Reshaping a nanobody against a fungal Copia-like protein

The starting design is a 119-residue nanobody, modelled against a largely helical surface of a retrotransposon Copia-like N-terminal domain-containing protein from Agaricomycetidae.

Target: MVEEPSYHTLGSYQMEMLKGNNWMPWKMQMLAVLQDLSLKTYIDKDSKLPTPKDPQKPTDTEKEAEKKWCKGNAKARTHIELTIGDSEMVHIIGATTASKMWKQLTPVKESHGKLGILAM

Starting binder: QLQLVESGGGLVQPGGSLRLSCEASGSTFSLYEMAWYRQAPGKQRELVAWIGGNGRTYYADSVKGRFTISRDNAKNTVYLQMNSLRPEDTAIYYCAAIGAYDESDEWHWGKGTPVTVSS

This is the structural model for those sequences.
Amino acid sequence: MVEEPSYHTLGSYQMEMLKGNNWMPWKMQMLAVLQDLSLKTYIDKDSKLPTPKDPQKPTDTEKEAEKKWCKGNAKARTHIELTIGDSEMVHIIGATTASKMWKQLTPVKESHGKLGILAM
Amino acid sequence: QLQLVESGGGLVQPGGSLRLSCEASGSTFSLYEMAWYRQAPGKQRELVAWIGGNGRTYYADSVKGRFTISRDNAKNTVYLQMNSLRPEDTAIYYCAAIGAYDESDEWHWGKGTPVTVSS
């Protein structure tokens, strides 16, 4: 008898870990997961920590925007980091935001392996 | 601004162990990636171990299975447990951090703690 995991939310996915030869399937699954969780904006090129107009006197709205961005960025990073295989971790060291992490991972994988083939 | 203070270095016999600590000052430590680098005399600084905010780790091949990086976010501290030390591990060990609040994309560095492995 096979005991299957139960689904508890609409956004829950089971993903294969990123490795040397599955970039395109992994990318498409990760994009779908991030979109379903309303986290896809955190990998946009322009996503960054919102800063107050006056750093000495941030408004309550500016403080809440910072907290929301930090929480969303951390969630997006976590989903990417936990689905990357050990051999691929070198590509994301020093990427502090989900956007930078995605950018660093994307050029390496797509510049070396067109159509998802990676030559290392 | 984030400041990093390393401790725990010293002289040890081959096969021995040391535990390095790095205490960070500043807010939002849990949002920082932390790393240990080392630099031996006449060599370039090299990554030894890295740990993300969520606890995922990475190790240089030269230290896998002998060194363990860990973090305690409640104490704002990152550790490097170094076991089965070899003379080639002799170096100055630097704690390093990088975080989303740093738009410059530059690592913050500690002053380093020397480790000498010698019979």

Numbering runs sequentially along each chain, not by an antibody scheme. The binder's CDR2 covers the target's acidic E81 and D86 and nonpolar M89, V90 and I93. CDR1 forms a salt bridge with target R77, while CDR3 lies along the target loop around G94. All structures and shifts in binding here come from computation, not experiment. Each trial swaps binder residues in the parent, the best design so far.

Problem: Binder R56 hydrogen-bonds to the backbone of target E81 and I84, salt-bridges D86 and rests against M89. Would you expect R56T to help engagement?

Solution: No, it should greatly hinder engagement. No reliable pose emerges, probably because short, neutral threonine cannot replace arginine's reach and charge.

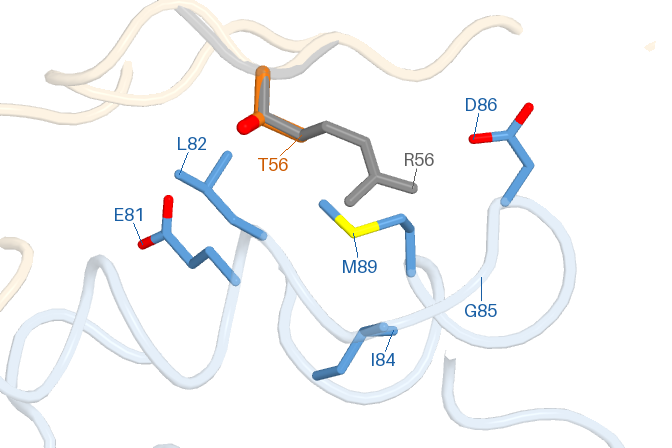
R56T overlaid on the parent's pose near target E81, I84 and D86, with the old side chain gray, the new one orange and target residues blue. Only one of the repeated predictions is pictured each time, with dashes for its possible hydrogen bonds; the text goes by what most predictions agree on, which may be fewer bonds.

Problem: Binder G52 has no consistent target contact. Would G52S be predicted to mature affinity?

Solution: Yes, predicted affinity rises, and G52S is kept. Serine hydrogen-bonds to target E81, apparently filling a small polar gap, and binder W50 gains contact with target I92.

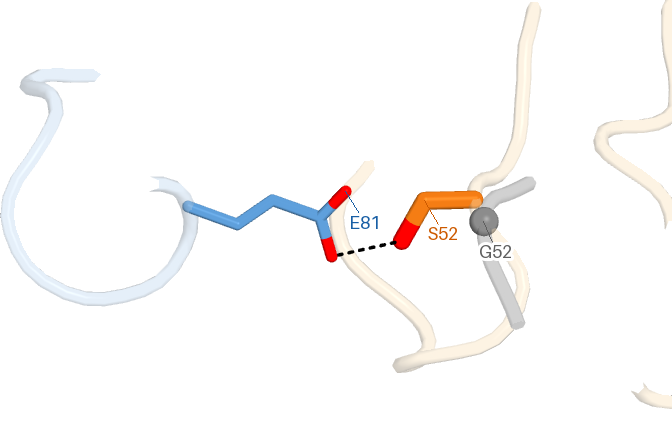
G52S beside target E81.

Problem: Binder Y58 lies against target M89, V90 and I93, while binder G99 grazes target T96. Does Y58L/G99N enhance modelled binding?

Solution: No, modelled binding falls sharply, with no dependable placement. Lost aromatic surface or a disturbed CDR3 could each be responsible.

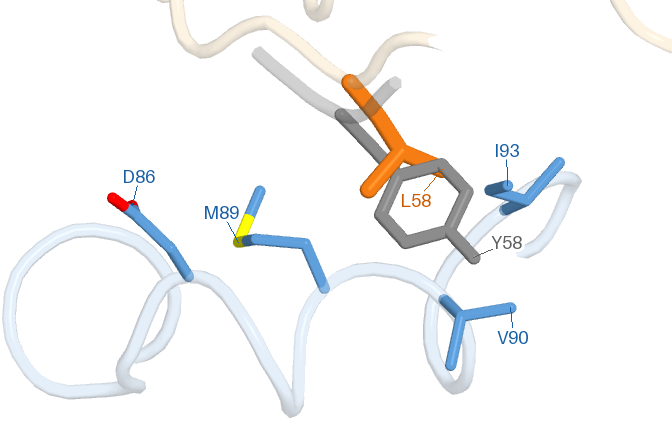
Y58L with target D86, M89, V90 and I93.

Problem: Binder S52 hydrogen-bonds to target E81, and binder W107 covers target I93 and G94. In your view, should S52Q/W107I make the binder stick better?

Solution: No, predicted binding is far worse, and the pose is uncertain. Glutamine may crowd the gap, or isoleucine may cover too little of the loop.

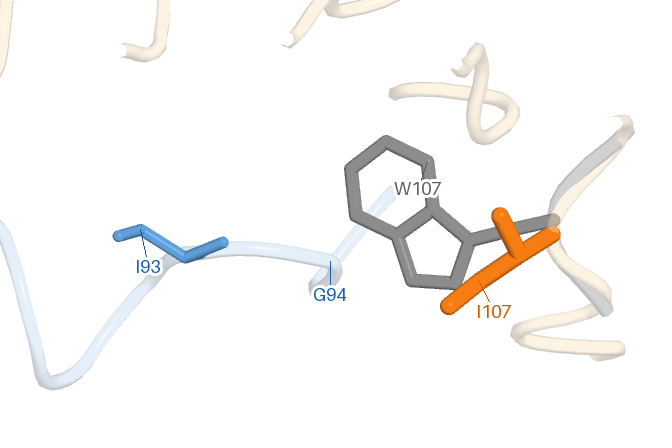
W107I overlaid on the parent's pose, by target I93 and G94.

Problem: Binder G53 has no steady partner, while binder N54 touches and hydrogen-bonds to target T78 and E81. Would you expect G53R/N54I to help engagement?

Solution: Yes, it should help, and both swaps carry forward. Arginine salt-bridges target E81, hydrogen-bonds to T78 and lies along R77 despite their like charges. Isoleucine meets target E81 and L82. Charge pairing and nonpolar contact may both contribute, but this trial cannot separate them.

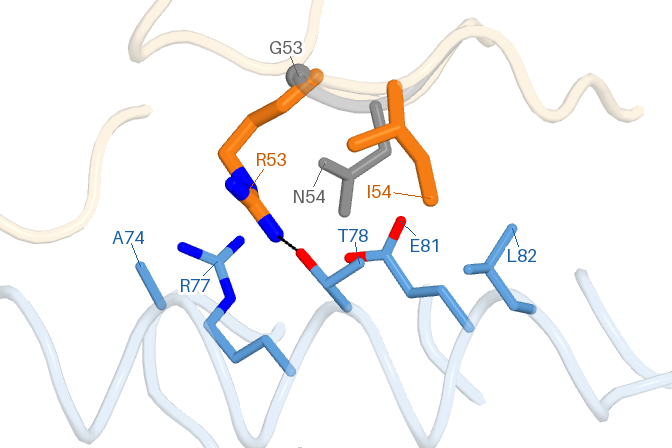
G53R/N54I with target R77, T78, E81 and L82.

Problem: Binder I54 sits against target E81 and L82. Would I54T count as affinity-maturing in the model?

Solution: No, it erodes predicted affinity. Threonine hydrogen-bonds to target E81 but loses L82, suggesting that nonpolar contact is worth more here than another polar bond.

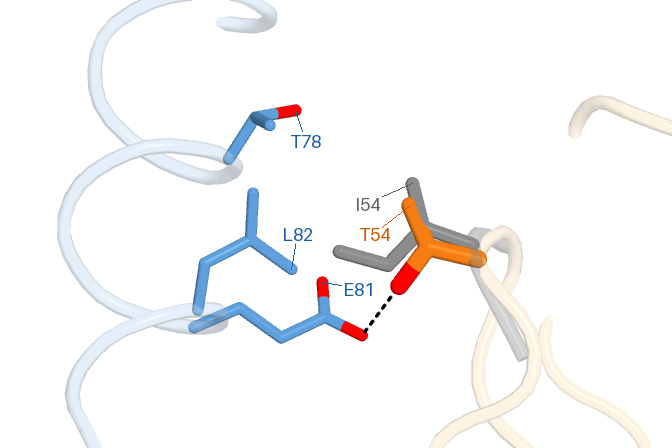
I54T beside target T78, E81 and L82.

Problem: Binder W50 covers target M89, I92 and I93, and binder I54 touches target E81 and L82. Does W50S/I54K enhance predicted binding?

Solution: No, it greatly reduces predicted binding and leaves no trustworthy pose. Serine plausibly uncovers the hydrophobic patch, though lysine may also suit target L82 poorly.

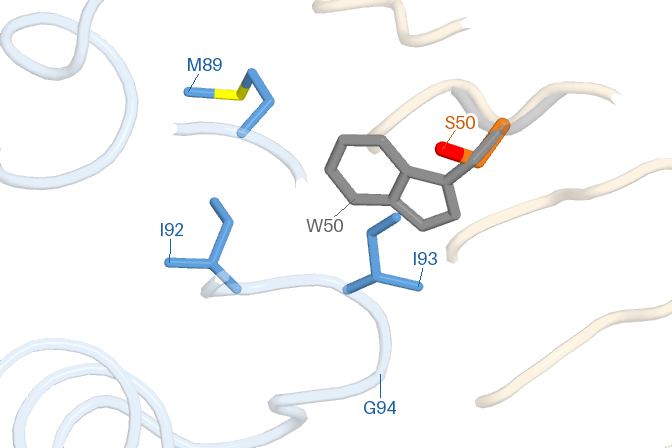
W50S overlaid on the parent's pose, near target M89, I92 and I93.

Problem: In this parent, binder Y101 leans on target C70. Would you predict that Y101I makes the binder stick better?

Solution: No, predicted binding stays roughly where it was, and tyrosine stays. Isoleucine finds no lasting contact, so the ring's contact probably contributes little.

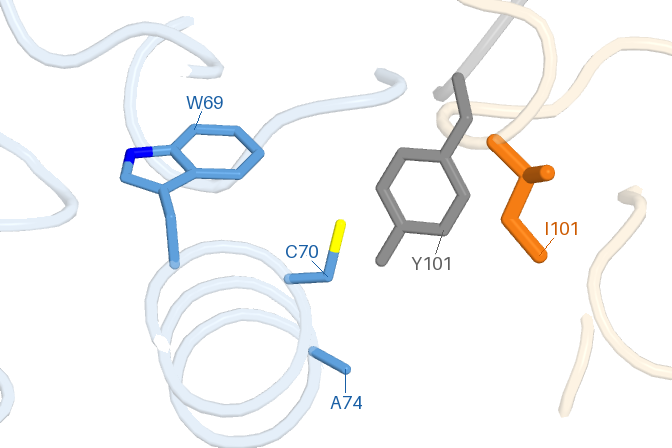
Y101I with target W69, C70 and A74.

Problem: Binder R53 lies along target R77, hydrogen-bonds to T78 and salt-bridges E81. Would you expect R53Y to aid engagement?

Solution: No, it should hinder engagement. Tyrosine keeps the contacts with target R77 and T78 and hydrogen-bonds to the A74 backbone. The lost salt bridge seems to outweigh both that gain and the relief from like charges.

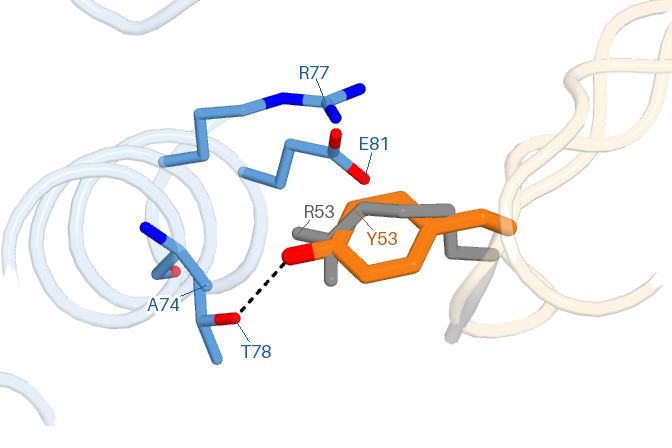
R53Y among target A74, R77, T78 and E81.

Problem: Binder E33 salt-bridges target R77 and hydrogen-bonds to the G94 backbone. Binder R56 engages target E81, I84, D86 and M89. Would E33L/R56V be predicted to mature affinity?

Solution: No, computed affinity erodes severely, and no convincing pose forms. Both swaps remove a salt bridge and backbone bonding, so either could account for the loss.

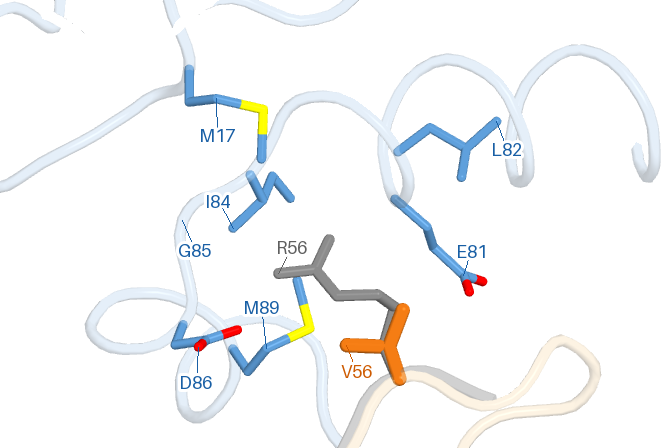
R56V overlaid on the parent's pose, near target E81, I84, D86 and M89.

Problem: Binder R56 bonds to the backbone of target E81 and I84, pairs with D86 and touches M89. Does R56Y enhance modelled binding?

Solution: No, modelled binding drops steeply. Tyrosine rests against target E81, L82 and M89 but makes none of arginine's polar bonds, and binder S52 loses its hydrogen bond. Bulk apparently cannot substitute for the guanidinium group.

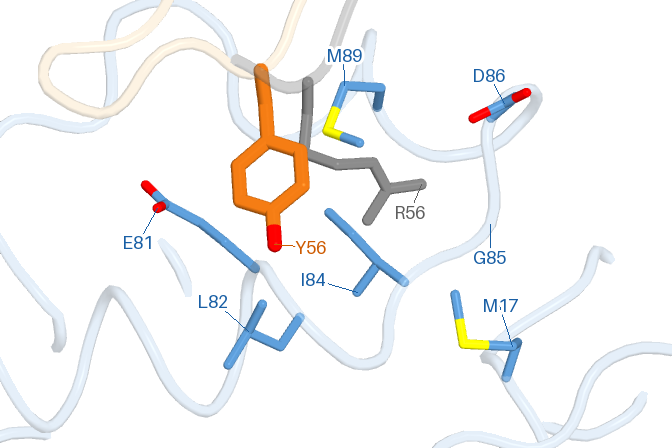
R56Y with target E81, L82, D86 and M89.

Problem: Binder A100 touches target T96. Do you expect A100V to make the binder stick better?

Solution: Yes, it improves predicted binding and joins the parent. Valine reaches target W69, while binder Y101 moves from target C70 to L49 and E66. The new hydrophobic contact and loop adjustment seem to outweigh binder D105 losing its bonds to target T96 and K100.

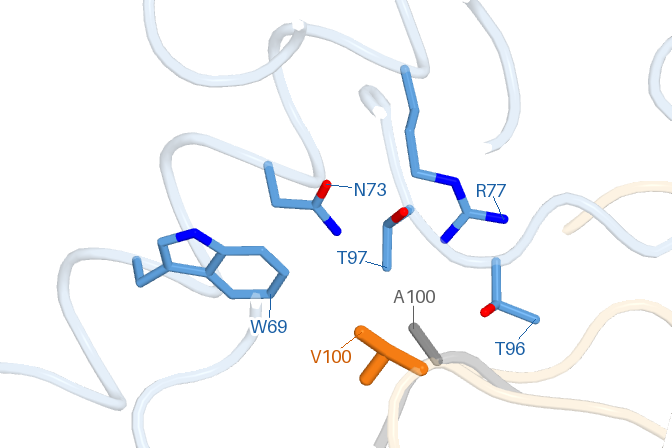
A100V near target W69, N73 and T96.

Problem: Binder G99 only brushes target T96. Would you expect G99Q to help engagement?

Solution: No, engagement should suffer. Glutamine likewise just brushes target T96. Neighboring CDR3 residues gain contacts, but binder R53 loses its packing against target R77 and its bond to T78, suggesting that the added side chain shifts the binder.

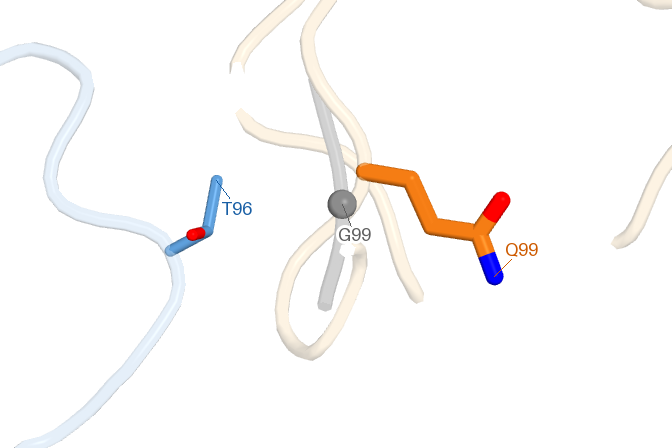
G99Q beside target T96.

Problem: Binder Y101 touches target L49 and E66, hydrogen-bonding to the latter, while binder E103 has no regular partner. Would Y101K/E103P mature computed affinity?

Solution: No, computed affinity stays about flat, and neither swap is kept. Lysine salt-bridges target E66 and proline makes no steady contact, which looks like an even trade.

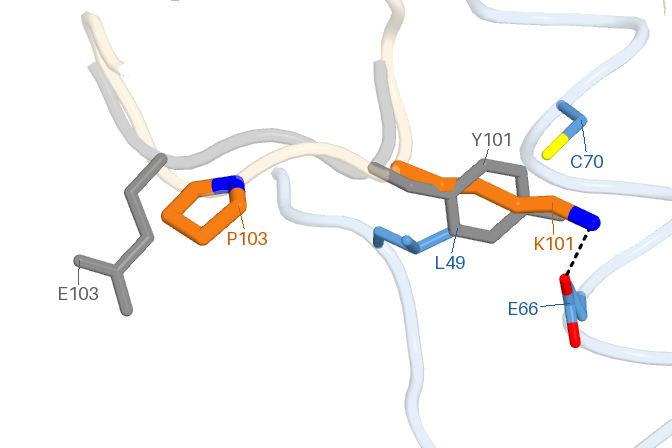
Y101K/E103P with target L49, E66 and C70.

Problem: Binder S52 hydrogen-bonds to target E81. Does S52R enhance predicted binding?

Solution: No, predicted binding is much reduced. Arginine salt-bridges target E81 and touches M89, but sits near positive R77, and binder E33 loses its hold on target G94. The site probably lacks room for a long, charged side chain.

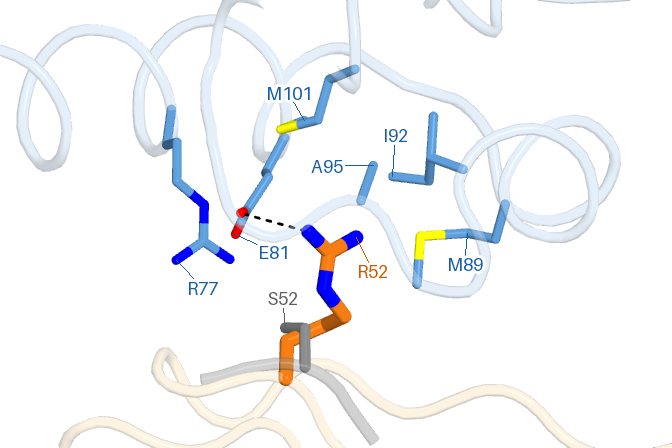
S52R among target R77, E81, M89 and I92.

Problem: Binder G99 makes only glancing contact with target T96. In your view, should G99E make the binder stick better?

Solution: No, it makes predicted binding worse. Glutamate hardly engages target T96. CDR3 gains contacts elsewhere, but binder E33 and R53 stop packing against target G94 and R77, respectively. Glycine's small size or backbone freedom may be what matters.

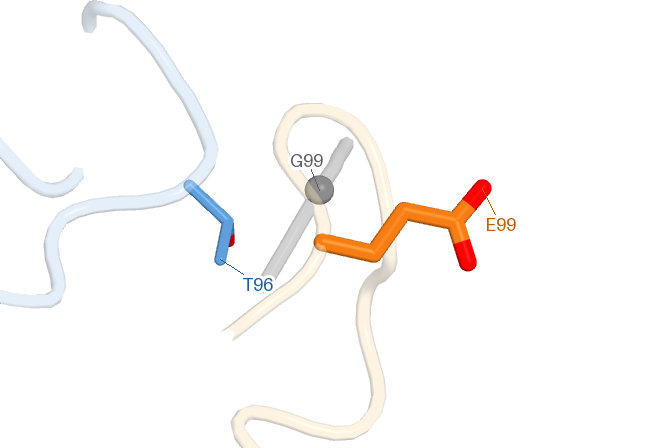
G99E beside target T96.

Problem: Binder G99 and D102 both skim target T96. Would you expect G99Y/D102Y to help engagement?

Solution: No, it should hinder engagement severely. Binder Y102 reaches target L49, while binder Y99 still only skims target T96. Binder E33 and R53 again lose packing, which fits a cost of replacing glycine, although D102Y may share the blame.

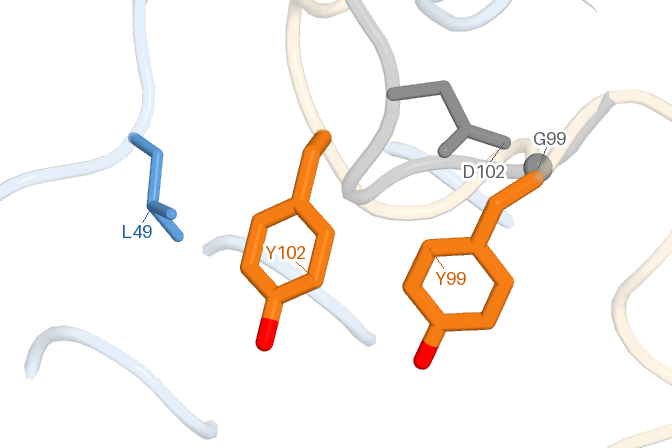
G99Y/D102Y near target L49, with the parent overlaid on the new pose.

Problem: Binder V100 rests on target W69. Would V100Y be considered affinity-maturing in the model?

Solution: No, modelled affinity declines. Tyrosine contacts target C70 and T96 instead of W69, and binder S104 loses a hydrogen bond to target K100. The ring may be too large for valine's niche.

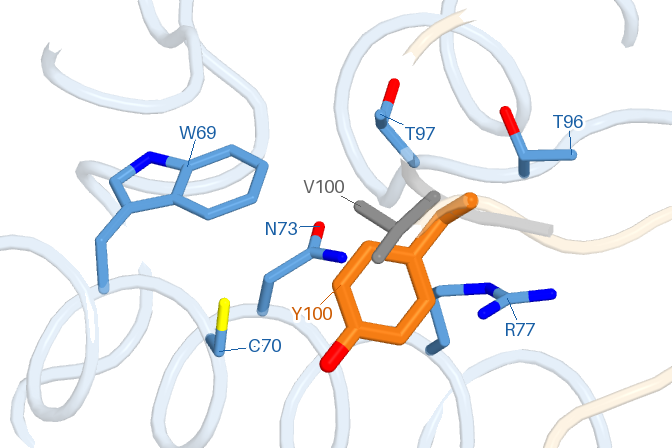
V100Y with target W69, C70 and T96.

Problem: Binder W50 spans target M89, I92 and I93. Does W50F enhance computed binding?

Solution: No, computed binding is essentially unaltered, and tryptophan stays. Phenylalanine touches only target I93, and binder E33 loses contact with target G94. The contacts do not explain why these losses cost so little.

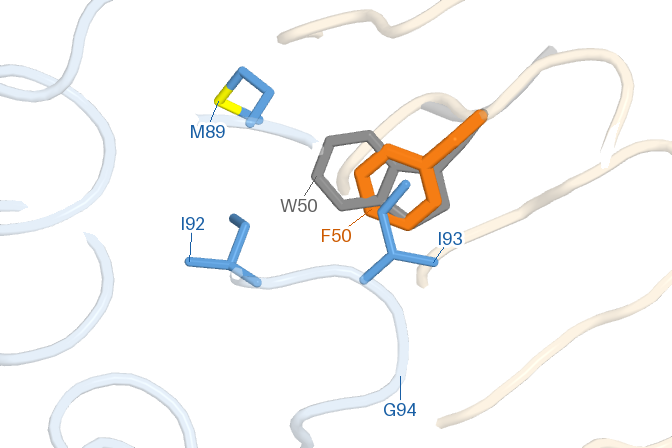
W50F near target M89, I92, I93 and G94.

The best design overall carries G52S/G53R/N54I/A100V. It is predicted to bind far better than the start, with a confidently modelled interface.

Final binder: QLQLVESGGGLVQPGGSLRLSCEASGSTFSLYEMAWYRQAPGKQRELVAWISRIGRTYYADSVKGRFTISRDNAKNTVYLQMNSLRPEDTAIYYCAAIGVYDESDEWHWGKGTPVTVSS

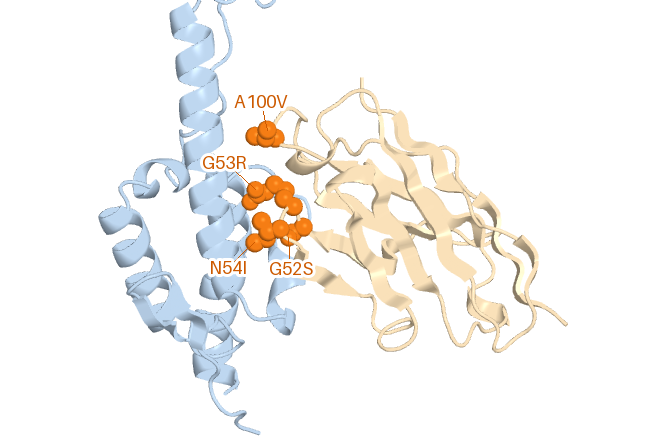
The whole final complex, with the target pale blue, the binder pale orange and the G52S/G53R/N54I/A100V side chains as orange spheres.

Against this target, the predictions favor a binder anchored by CDR2 around target E81 and D86. They most clearly favor arginine at binder position 56, where it combines a salt bridge with backbone hydrogen bonds. Nearby, they prefer a small hydrogen-bonding serine at 52, arginine at 53 to pair with target E81, and nonpolar isoleucine at 54 to reach target L82.

Binder aromatics at 50, 58 and 107 cover the target's surface from M89 to G94, and binder E33 pairs with target R77. Phenylalanine is tolerated at 50. Otherwise these residues change only alongside other swaps, so keeping them is prudent, though their individual worth is uncertain. In CDR3, the predictions favor glycine at 99 and a compact hydrophobe at 100 facing target W69, while 101 is permissive.

The predictions argue against replacing binder R56, putting a long side chain at 52, adding bulk at 99 or placing a large ring at 100. New contacts tend not to pay when they loosen those that binder E33 and R53 already make.